# Designing a minibinder for a DUF6265 domain-containing protein

The target is a DUF6265 domain-containing protein from an Alphaproteobacteria bacterium.

Target sequence: MLRLLLAAMIAIAWVPARADIAPPPDPWTLMDMLEGHWRSQDKGRTVDEVWLGPEGTLMVGMSRTTEGLSQQFEYLRIERRKSGIVYIASPQGRNTTEFTLTQWSSASLRFENEQNDWPQIVNYRRTSDTTLEAEVSGKDKGKERGLTFRWTKVK

Starting binder sequence: VVINYYGPDSPADGLSVDQQFDMIRAANEVAERIEAEGPDARDEIVAEAIEKYAKDFSPEEQEAGRAFINELLDRHFDAQ

Backbone model:
Amino acid sequence: MLRLLLAAMIAIAWVPARADIAPPPDPWTLMDMLEGHWRSQDKGRTVDEVWLGPEGTLMVGMSRTTEGLSQQFEYLRIERRKSGIVYIASPQGRNTTEFTLTQWSSASLRFENEQNDWPQIVNYRRTSDTTLEAEVSGKDKGKERGLTFRWTKVK
Amino acid sequence: VVINYYGPDSPADGLSVDQQFDMIRAANEVAERIEAEGPDARDEIVAEAIEKYAKDFSPEEQEAGRAFINELLDRHFDAQ
């Protein structure tokens, strides 16, 4: 009688449990990919977005868009809370809208709010040491709509 | 990131994001024409801009578009 079957079962038992794989890096440290002054200028439209880097549990910023007669701004912040990381937009410095960090990588951040009218998704992606992209997207009055911003670092 | 939010009381709230962009372009053209033709022509210029930029809008959206253009113009000229 061969005993080969028992040796095979022992070899399978040495595979480590996947539960001891290190968790992903703390996503709070990734927020510094947004730090700086970012600008785009394209066909009469200028966009500036400025972020102070994270300190403690807070990161603050602002954005301004101008296109002819249209001038808009937001105050922005990102907070680390017990519940997660929250991106907070205050268009015109008034009402706040909150988006929760749901996905991230070493170069990307995705914030979501399914209850918002539009957008429901705010994405940032660092595309180089001096370039940053953002996309806001979701359903706008029943239709899928996205806007993409491509910025270069100023200073 | 600026998301083109004008508030729930703004006429822009009745327009899609694409329609808001169309009305911003219309308002820019209207402002230039007012500078050239004079302020007495404003209502006619706005009506022509709605015909040019919002002909595929519903009647309700055209009314929201007209109100939004005038909101942008009022803000612009009040700052002069």

The structures and effects described here are predictions from a structural model, and none has been verified by experiment.

## The first helix and the N-terminal loop

The first mutant combines V17F and D18N at the start of the binder's first helix, and the predicted effect is negative relative to the starting design, our initial baseline. Binder V17 rests against target W118 and D140, with a backbone hydrogen bond to D140; phenylalanine keeps only W118. Neutral asparagine cannot replace the salt bridge from binder D18 to target R145. Either loss could be responsible.

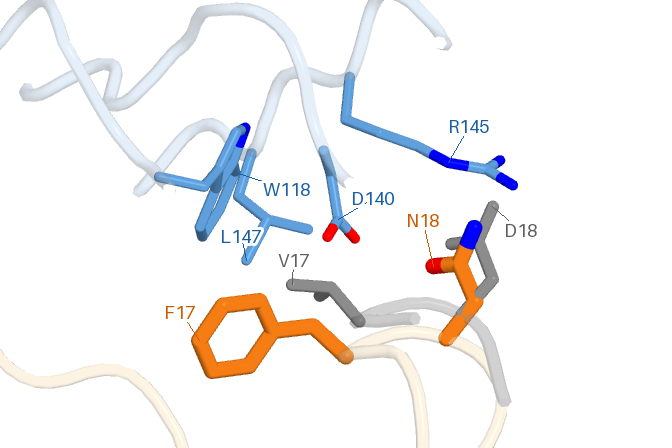
V17F and D18N near target W118, D140, R145 and L147, with old side chains gray, new ones orange and target residues blue. Only one of the repeated predictions is pictured each time, with dashes for its possible hydrogen bonds; some don't hold up in repeat predictions, and the text doesn't count them.

I3V with I24W is predicted to destabilize the complex. In the baseline, I3 in the binder's N-terminal loop meets target P119, while I24 in the first helix lies against target E67 and S70. The mutant cannot be placed reliably, so crowding by the large tryptophan is only a possible explanation.

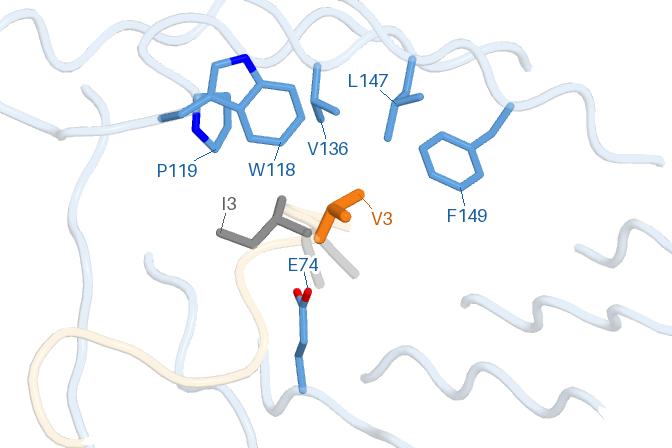
I3V near target E74, W118, P119 and F149.

N4L and D13S, both in the binder's loop, are predicted to be tolerated, without improving on the baseline. Position 4 trades a glancing contact with target Q72 for one with L147, and position 13 loses its backbone hydrogen bond to target K141. Neither original side chain appears essential here.

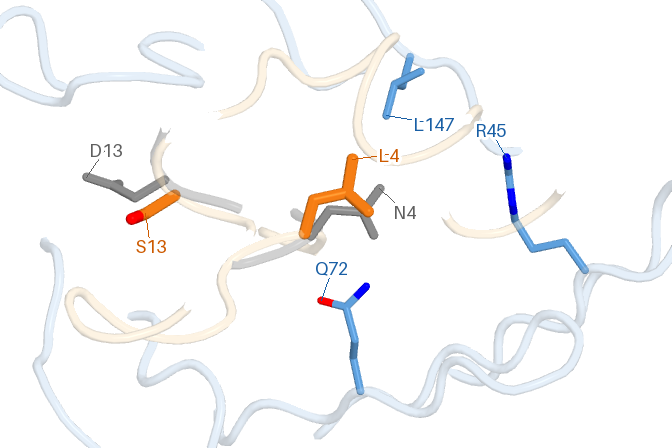
N4L and D13S with target R45, Q72 and L147.

Pairing I3V with V17A is predicted to diminish binding. The shorter side chain at binder position 3 no longer reaches target P119. Alanine at 17 retains target W118 and the backbone bond to D140, but loses its packing against D140. Reduced nonpolar contact plausibly outweighs a new salt bridge from binder R25 to target E67.

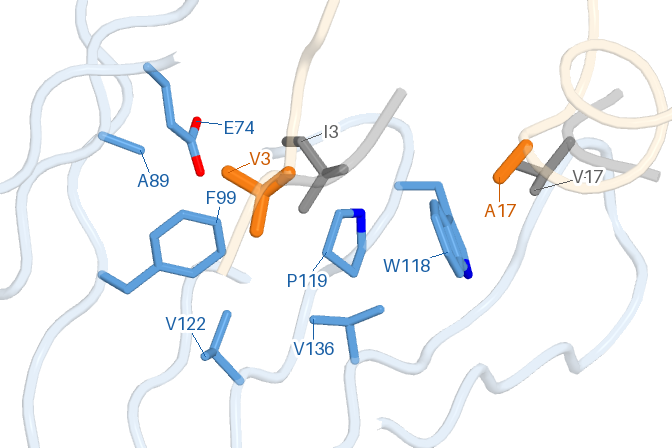
I3V and V17A with target E74, F99, W118 and P119.

Y5D with A31H is predicted to stabilize the complex. Binder Y5 only brushes target Q72, whereas aspartate forms a backbone hydrogen bond to it, touches P91 and makes a salt bridge with R94. Binder position 31, in the first helix, contacts target L69 with either side chain. The aspartate's charge pairing is an attractive explanation, though its contribution is not isolated. Both changes enter the baseline.

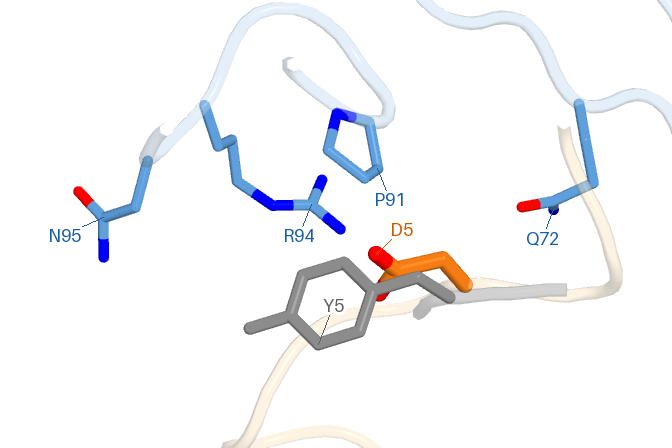
Y5D beside target Q72, P91, R94 and N95.

For Y6E and D13E in the binder's loop, the predicted effect is neutral, and the baseline stays. Binder Y6 hydrogen-bonds to target S70 and Q72, while glutamate finds no lasting partner. E13 preserves the bond to target K141, which uses the binder's backbone. New contacts from binder V2 to target A89, F99 and P119 may offset the losses.

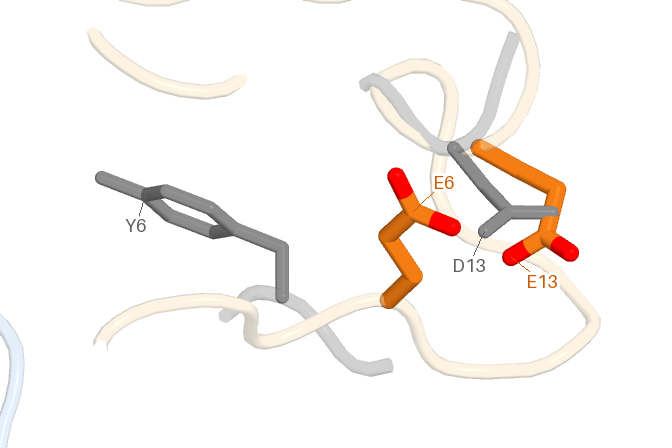
Y6E and D13E, with the old binder laid onto the new pose and no target residue close enough to draw.

## The third helix and the loop's contacts

R75V with H76L, in the binder's third helix, is predicted to be severely damaging. Binder R75 has no stable target partner, while H76 leans against target L69. With no dependable pose for the mutant, the cause is unresolved: the changes could disturb that contact or the binder's own fold.

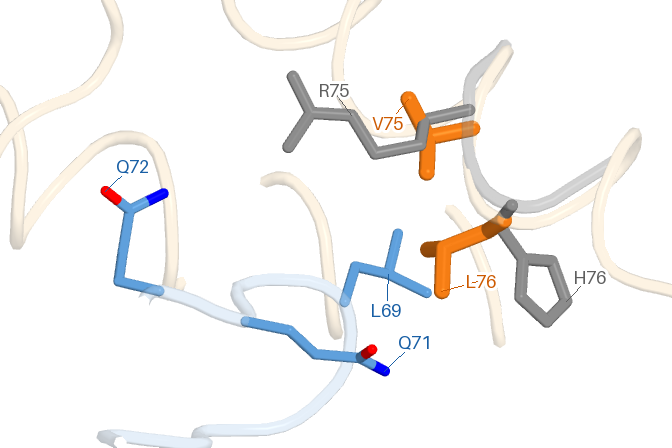
R75V and H76L near target L69, Q71 and Q72, with the mutant laid onto the earlier design's pose.

I3A and S16D are predicted to leave binding about the same, so neither is kept. Binder position 3 is only loosely engaged in this baseline, and alanine remains so. Aspartate at 16, just before the first helix, gains a salt bridge to target R145 but approaches the negatively charged target D140. Attraction and repulsion may roughly cancel.

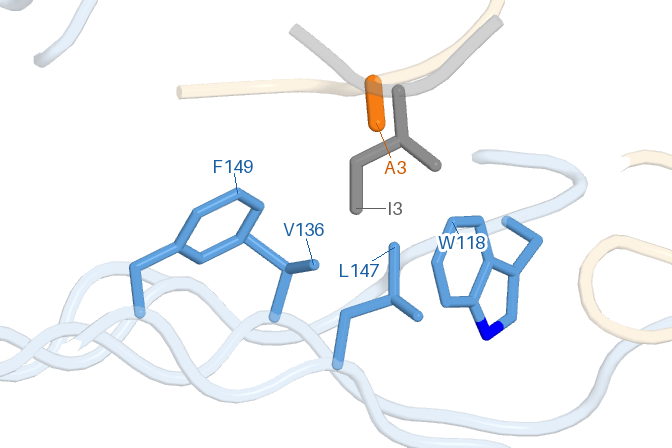
I3A with target W118, V136, L147 and F149.

The next mutant, V1P with S16P, is predicted to boost binding. At the binder's tip, proline gives up valine's backbone hydrogen bonds to target E74 and Y87, keeps its contacts with Y124, V136 and F149, and adds W151. A compact nonpolar ring suits this largely aromatic patch on the target's strands. Binder P16 lies against target K141 and R145, which serine engaged weakly or not at all. Proline also restricts the backbone, perhaps lowering the cost of ordering the loop. The pair joins the baseline.

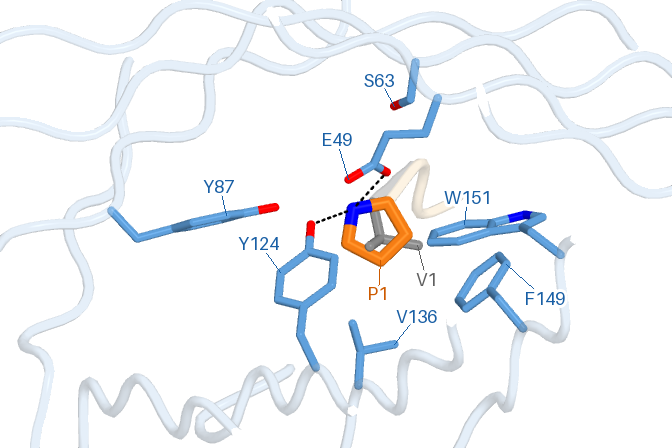
V1P among target Y87, Y124, V136, F149 and W151.

The predicted effect of I3F with L15D is strongly negative. Binder I3 now sits against target W118 and P119, while L15 grazes target K141. The mutant's position on the target is uncertain. Phenylalanine may be too bulky, or replacing leucine with a charged residue may unsettle the binder's loop.

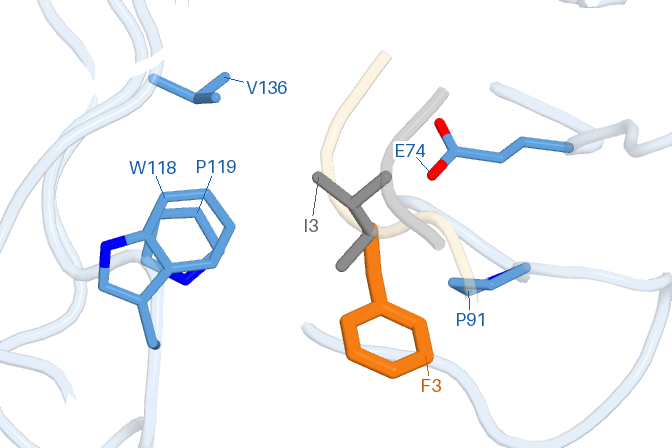
I3F near target E74, P91, W118 and P119.

R25E and H31Y, in the binder's first helix, are predicted to be tolerated but bring no gain, and the baseline stands. Position 25 loses only a faint contact with target E67. Tyrosine at 31 meets target L69 just as histidine and alanine do, suggesting that this contact accepts varied side chains.

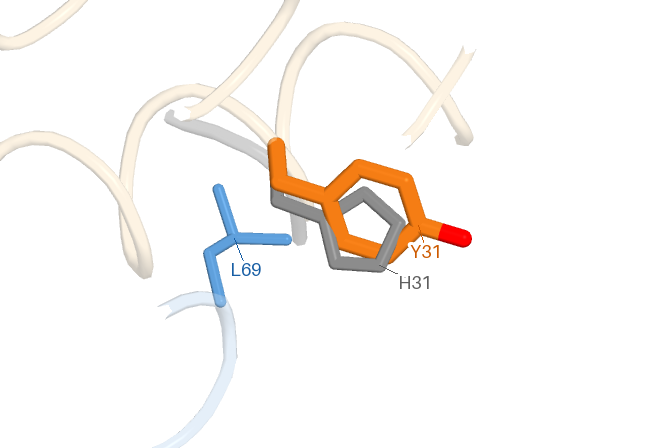
H31Y beside target L69.

## The binder's tip and the helices along the target

V2P with F21M is predicted to be advantageous. Binder V2 contacts target S63, R64, T65, Q72 and F73, with a backbone bond to S63; proline instead settles against the nonpolar V47 and F149. Nearby, binder P1 adds target V122 and A134, and binder I3 gains a backbone hydrogen bond to target E74. In the first helix, M21 keeps phenylalanine's contact with target L147 but not R45.

A better-seated tip may explain the gain, although methionine could contribute. Notice that binder D5 loses its bonds to target Q72 and R94, so the improved design does not depend on them. Both changes are carried forward.

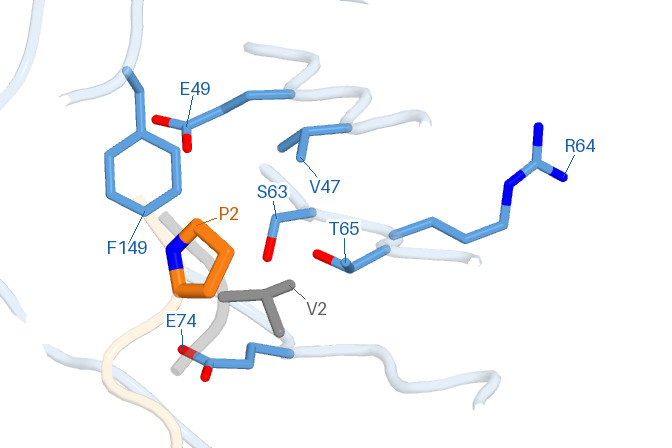
V2P with target V47, S63, T65, E74 and F149.

Combining V17Y and N28H is predicted to diminish binding sharply. Tyrosine at binder position 17 keeps target W118 and L147 but loses R145 and the backbone bond to D140, a bond that phenylalanine also lost. Further along the helix, binder N28 hydrogen-bonds to the backbone of target E67 and L69; histidine retains only the contact with G68. Asparagine's small amide seems well matched to this stretch of exposed backbone, but either change could dominate.

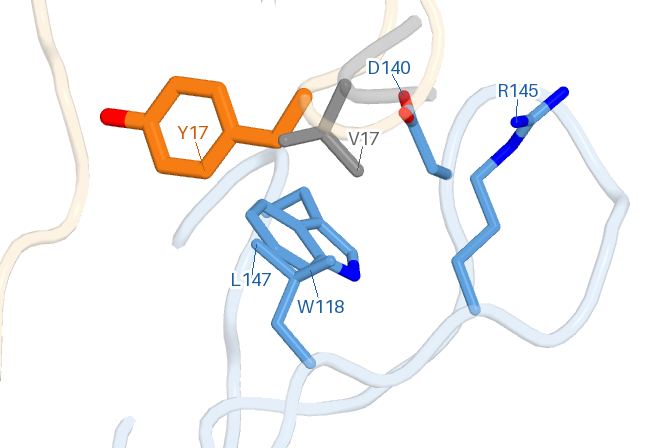
V17Y with target W118, D140, R145 and L147.

P1H with P2F is predicted to destabilize the complex greatly. Binder H1 gains hydrogen bonds to target E49, E74 and Y124, but loses V122 and A134. Binder F2 leaves target V47 and F149 for A89, P91, F99 and P119, while binder I3 loses A89, F99 and its bond to E74. Phenylalanine appears to take isoleucine's place, and the new polar contacts seem unable to pay for the rearrangement.

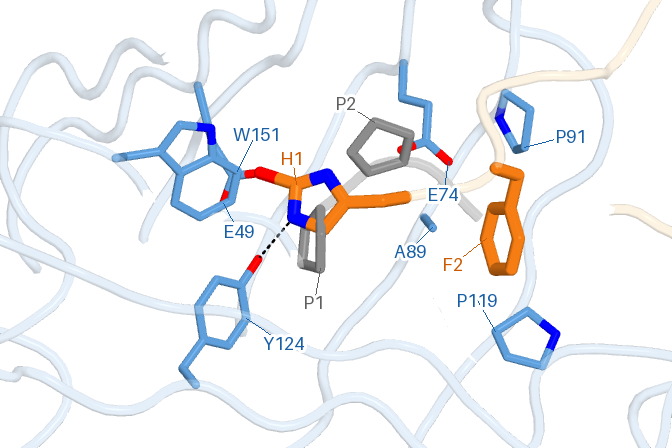
P1H and P2F among target E49, E74, A89, P119, Y124 and W151.

Y6Q and L15W have a neutral predicted effect and are not retained. Glutamine at binder position 6 replaces ring packing against target Q72 with a hydrogen bond, while tryptophan at 15 has no consistent target partner. A new salt bridge from binder D9 to target R94 may help balance the lost backbone bonds from binder D13 and V17 to target K141 and D140.

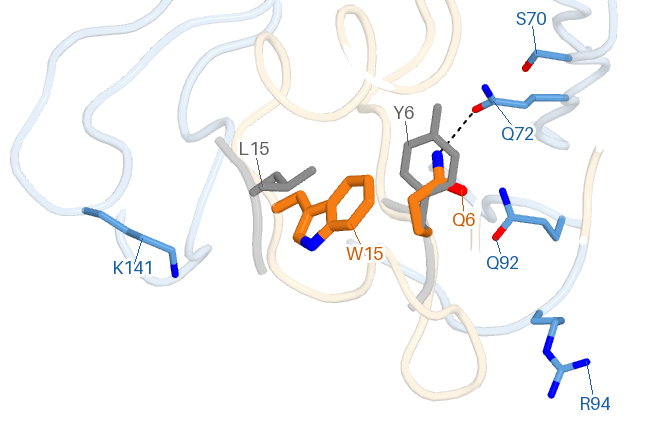
Y6Q and L15W near target S70, Q72, R94 and K141.

Shortening the binder's first-helix side chains with V17A and I24V is predicted to be damaging. Alanine at 17 holds on to target W118 but loses R145, L147 and the bond to D140. Valine at 24 still reaches target E67 and S70. The contacts point toward underfilling at 17, consistent with the earlier V17A mutant, though both include another change.

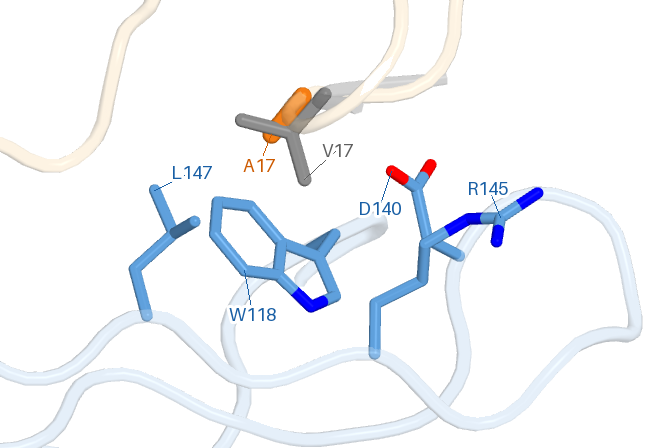
V17A with target W118, D140, R145 and L147.

V17R with L73M is predicted to have a large negative effect on binding. The mutant has no trustworthy pose, so we can reason only from the baseline. Arginine would put a long, positive side chain where binder V17 nestles among target W118, L147 and the likewise positive R145. Methionine might also disturb the contact between L73, in the binder's third helix, and target L69.

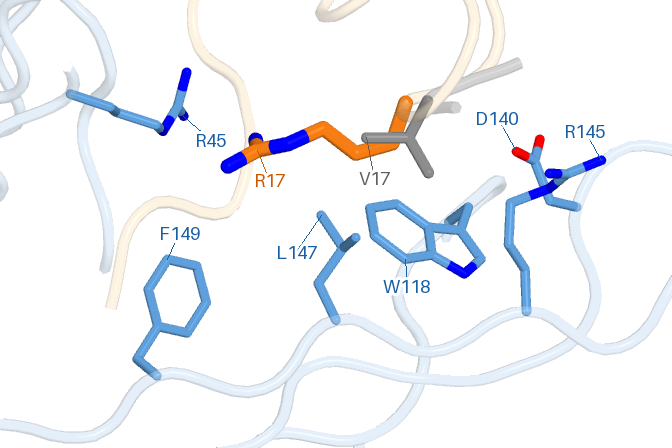
V17R near target W118, D140, R145 and L147.

P1V and H31A restore starting residues, and are predicted to diminish binding. Binder V1 makes backbone hydrogen bonds to target E49, E74, Y87 and Y124, but loses W151, while binder I3 loses target A89, F99 and its bond to E74. Binder A31 still touches target L69. This suggests that the first proline helps seat the residues following it, although a contribution from histidine cannot be excluded.

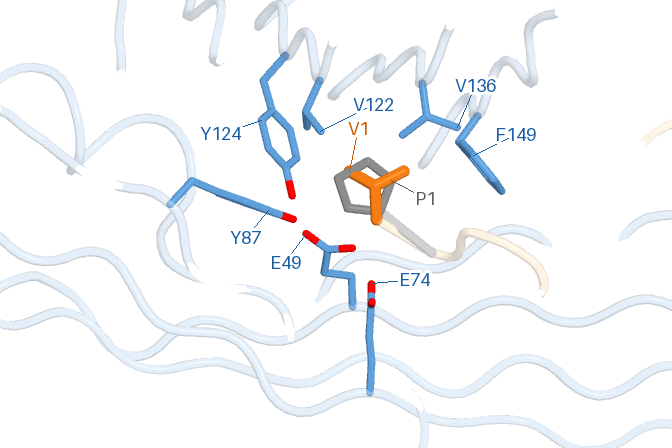
P1V among target E49, E74, Y87, Y124 and F149.

## The interface as a whole

The best design is the baseline reached with V2P and F21M, which also carries Y5D, A31H, V1P and S16P. It is predicted to bind far better than the starting design, and its interface is modelled with confidence.

Final binder sequence: PPINDYGPDSPADGLPVDQQMDMIRAANEVHERIEAEGPDARDEIVAEAIEKYAKDFSPEEQEAGRAFINELLDRHFDAQ

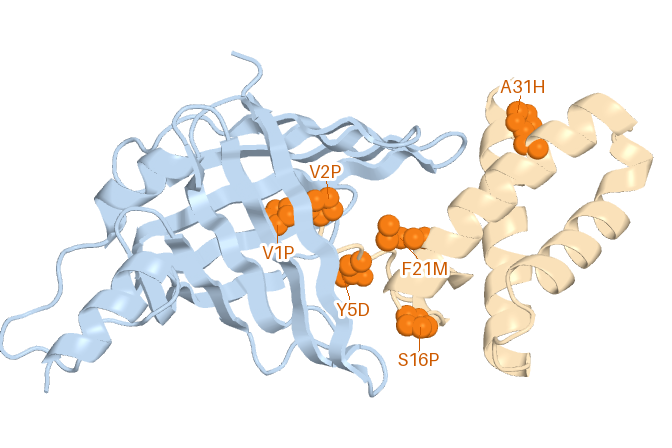
The final complex, with the target pale blue, the binder pale orange and side chains that differ from the start as orange spheres.

The predictions favor a compact, nonpolar binder tip lying against the target's strands. Binder P1 meets target V122, Y124, A134, V136, F149 and W151, and P2 covers V47 and F149. This arrangement lets binder I3 reach target A89, P91, F99 and P119, while the binder's backbone at 3 and 4 hydrogen-bonds to target E74.

Around the start of the first helix, they favor proline at binder position 16, a modest branched side chain such as valine at 17 against target W118, R145 and L147, and an acidic residue at 18 to pair with target R145. Binder M21 adds nonpolar contact with target L147. The target segment from E67 to S70 is served by binder I24 and the amide of N28, with binder H31, L73 and H76 gathered around target L69. Binder positions 6, 13 and 31 appear more permissive.

The predictions argue against bulky aromatics at the tip, against shrinking position 17 or making it aromatic or positive, and against trading well-seated nonpolar contacts for extra hydrogen bonds. Because every mutant pairs its changes, these preferences for individual positions remain inferences.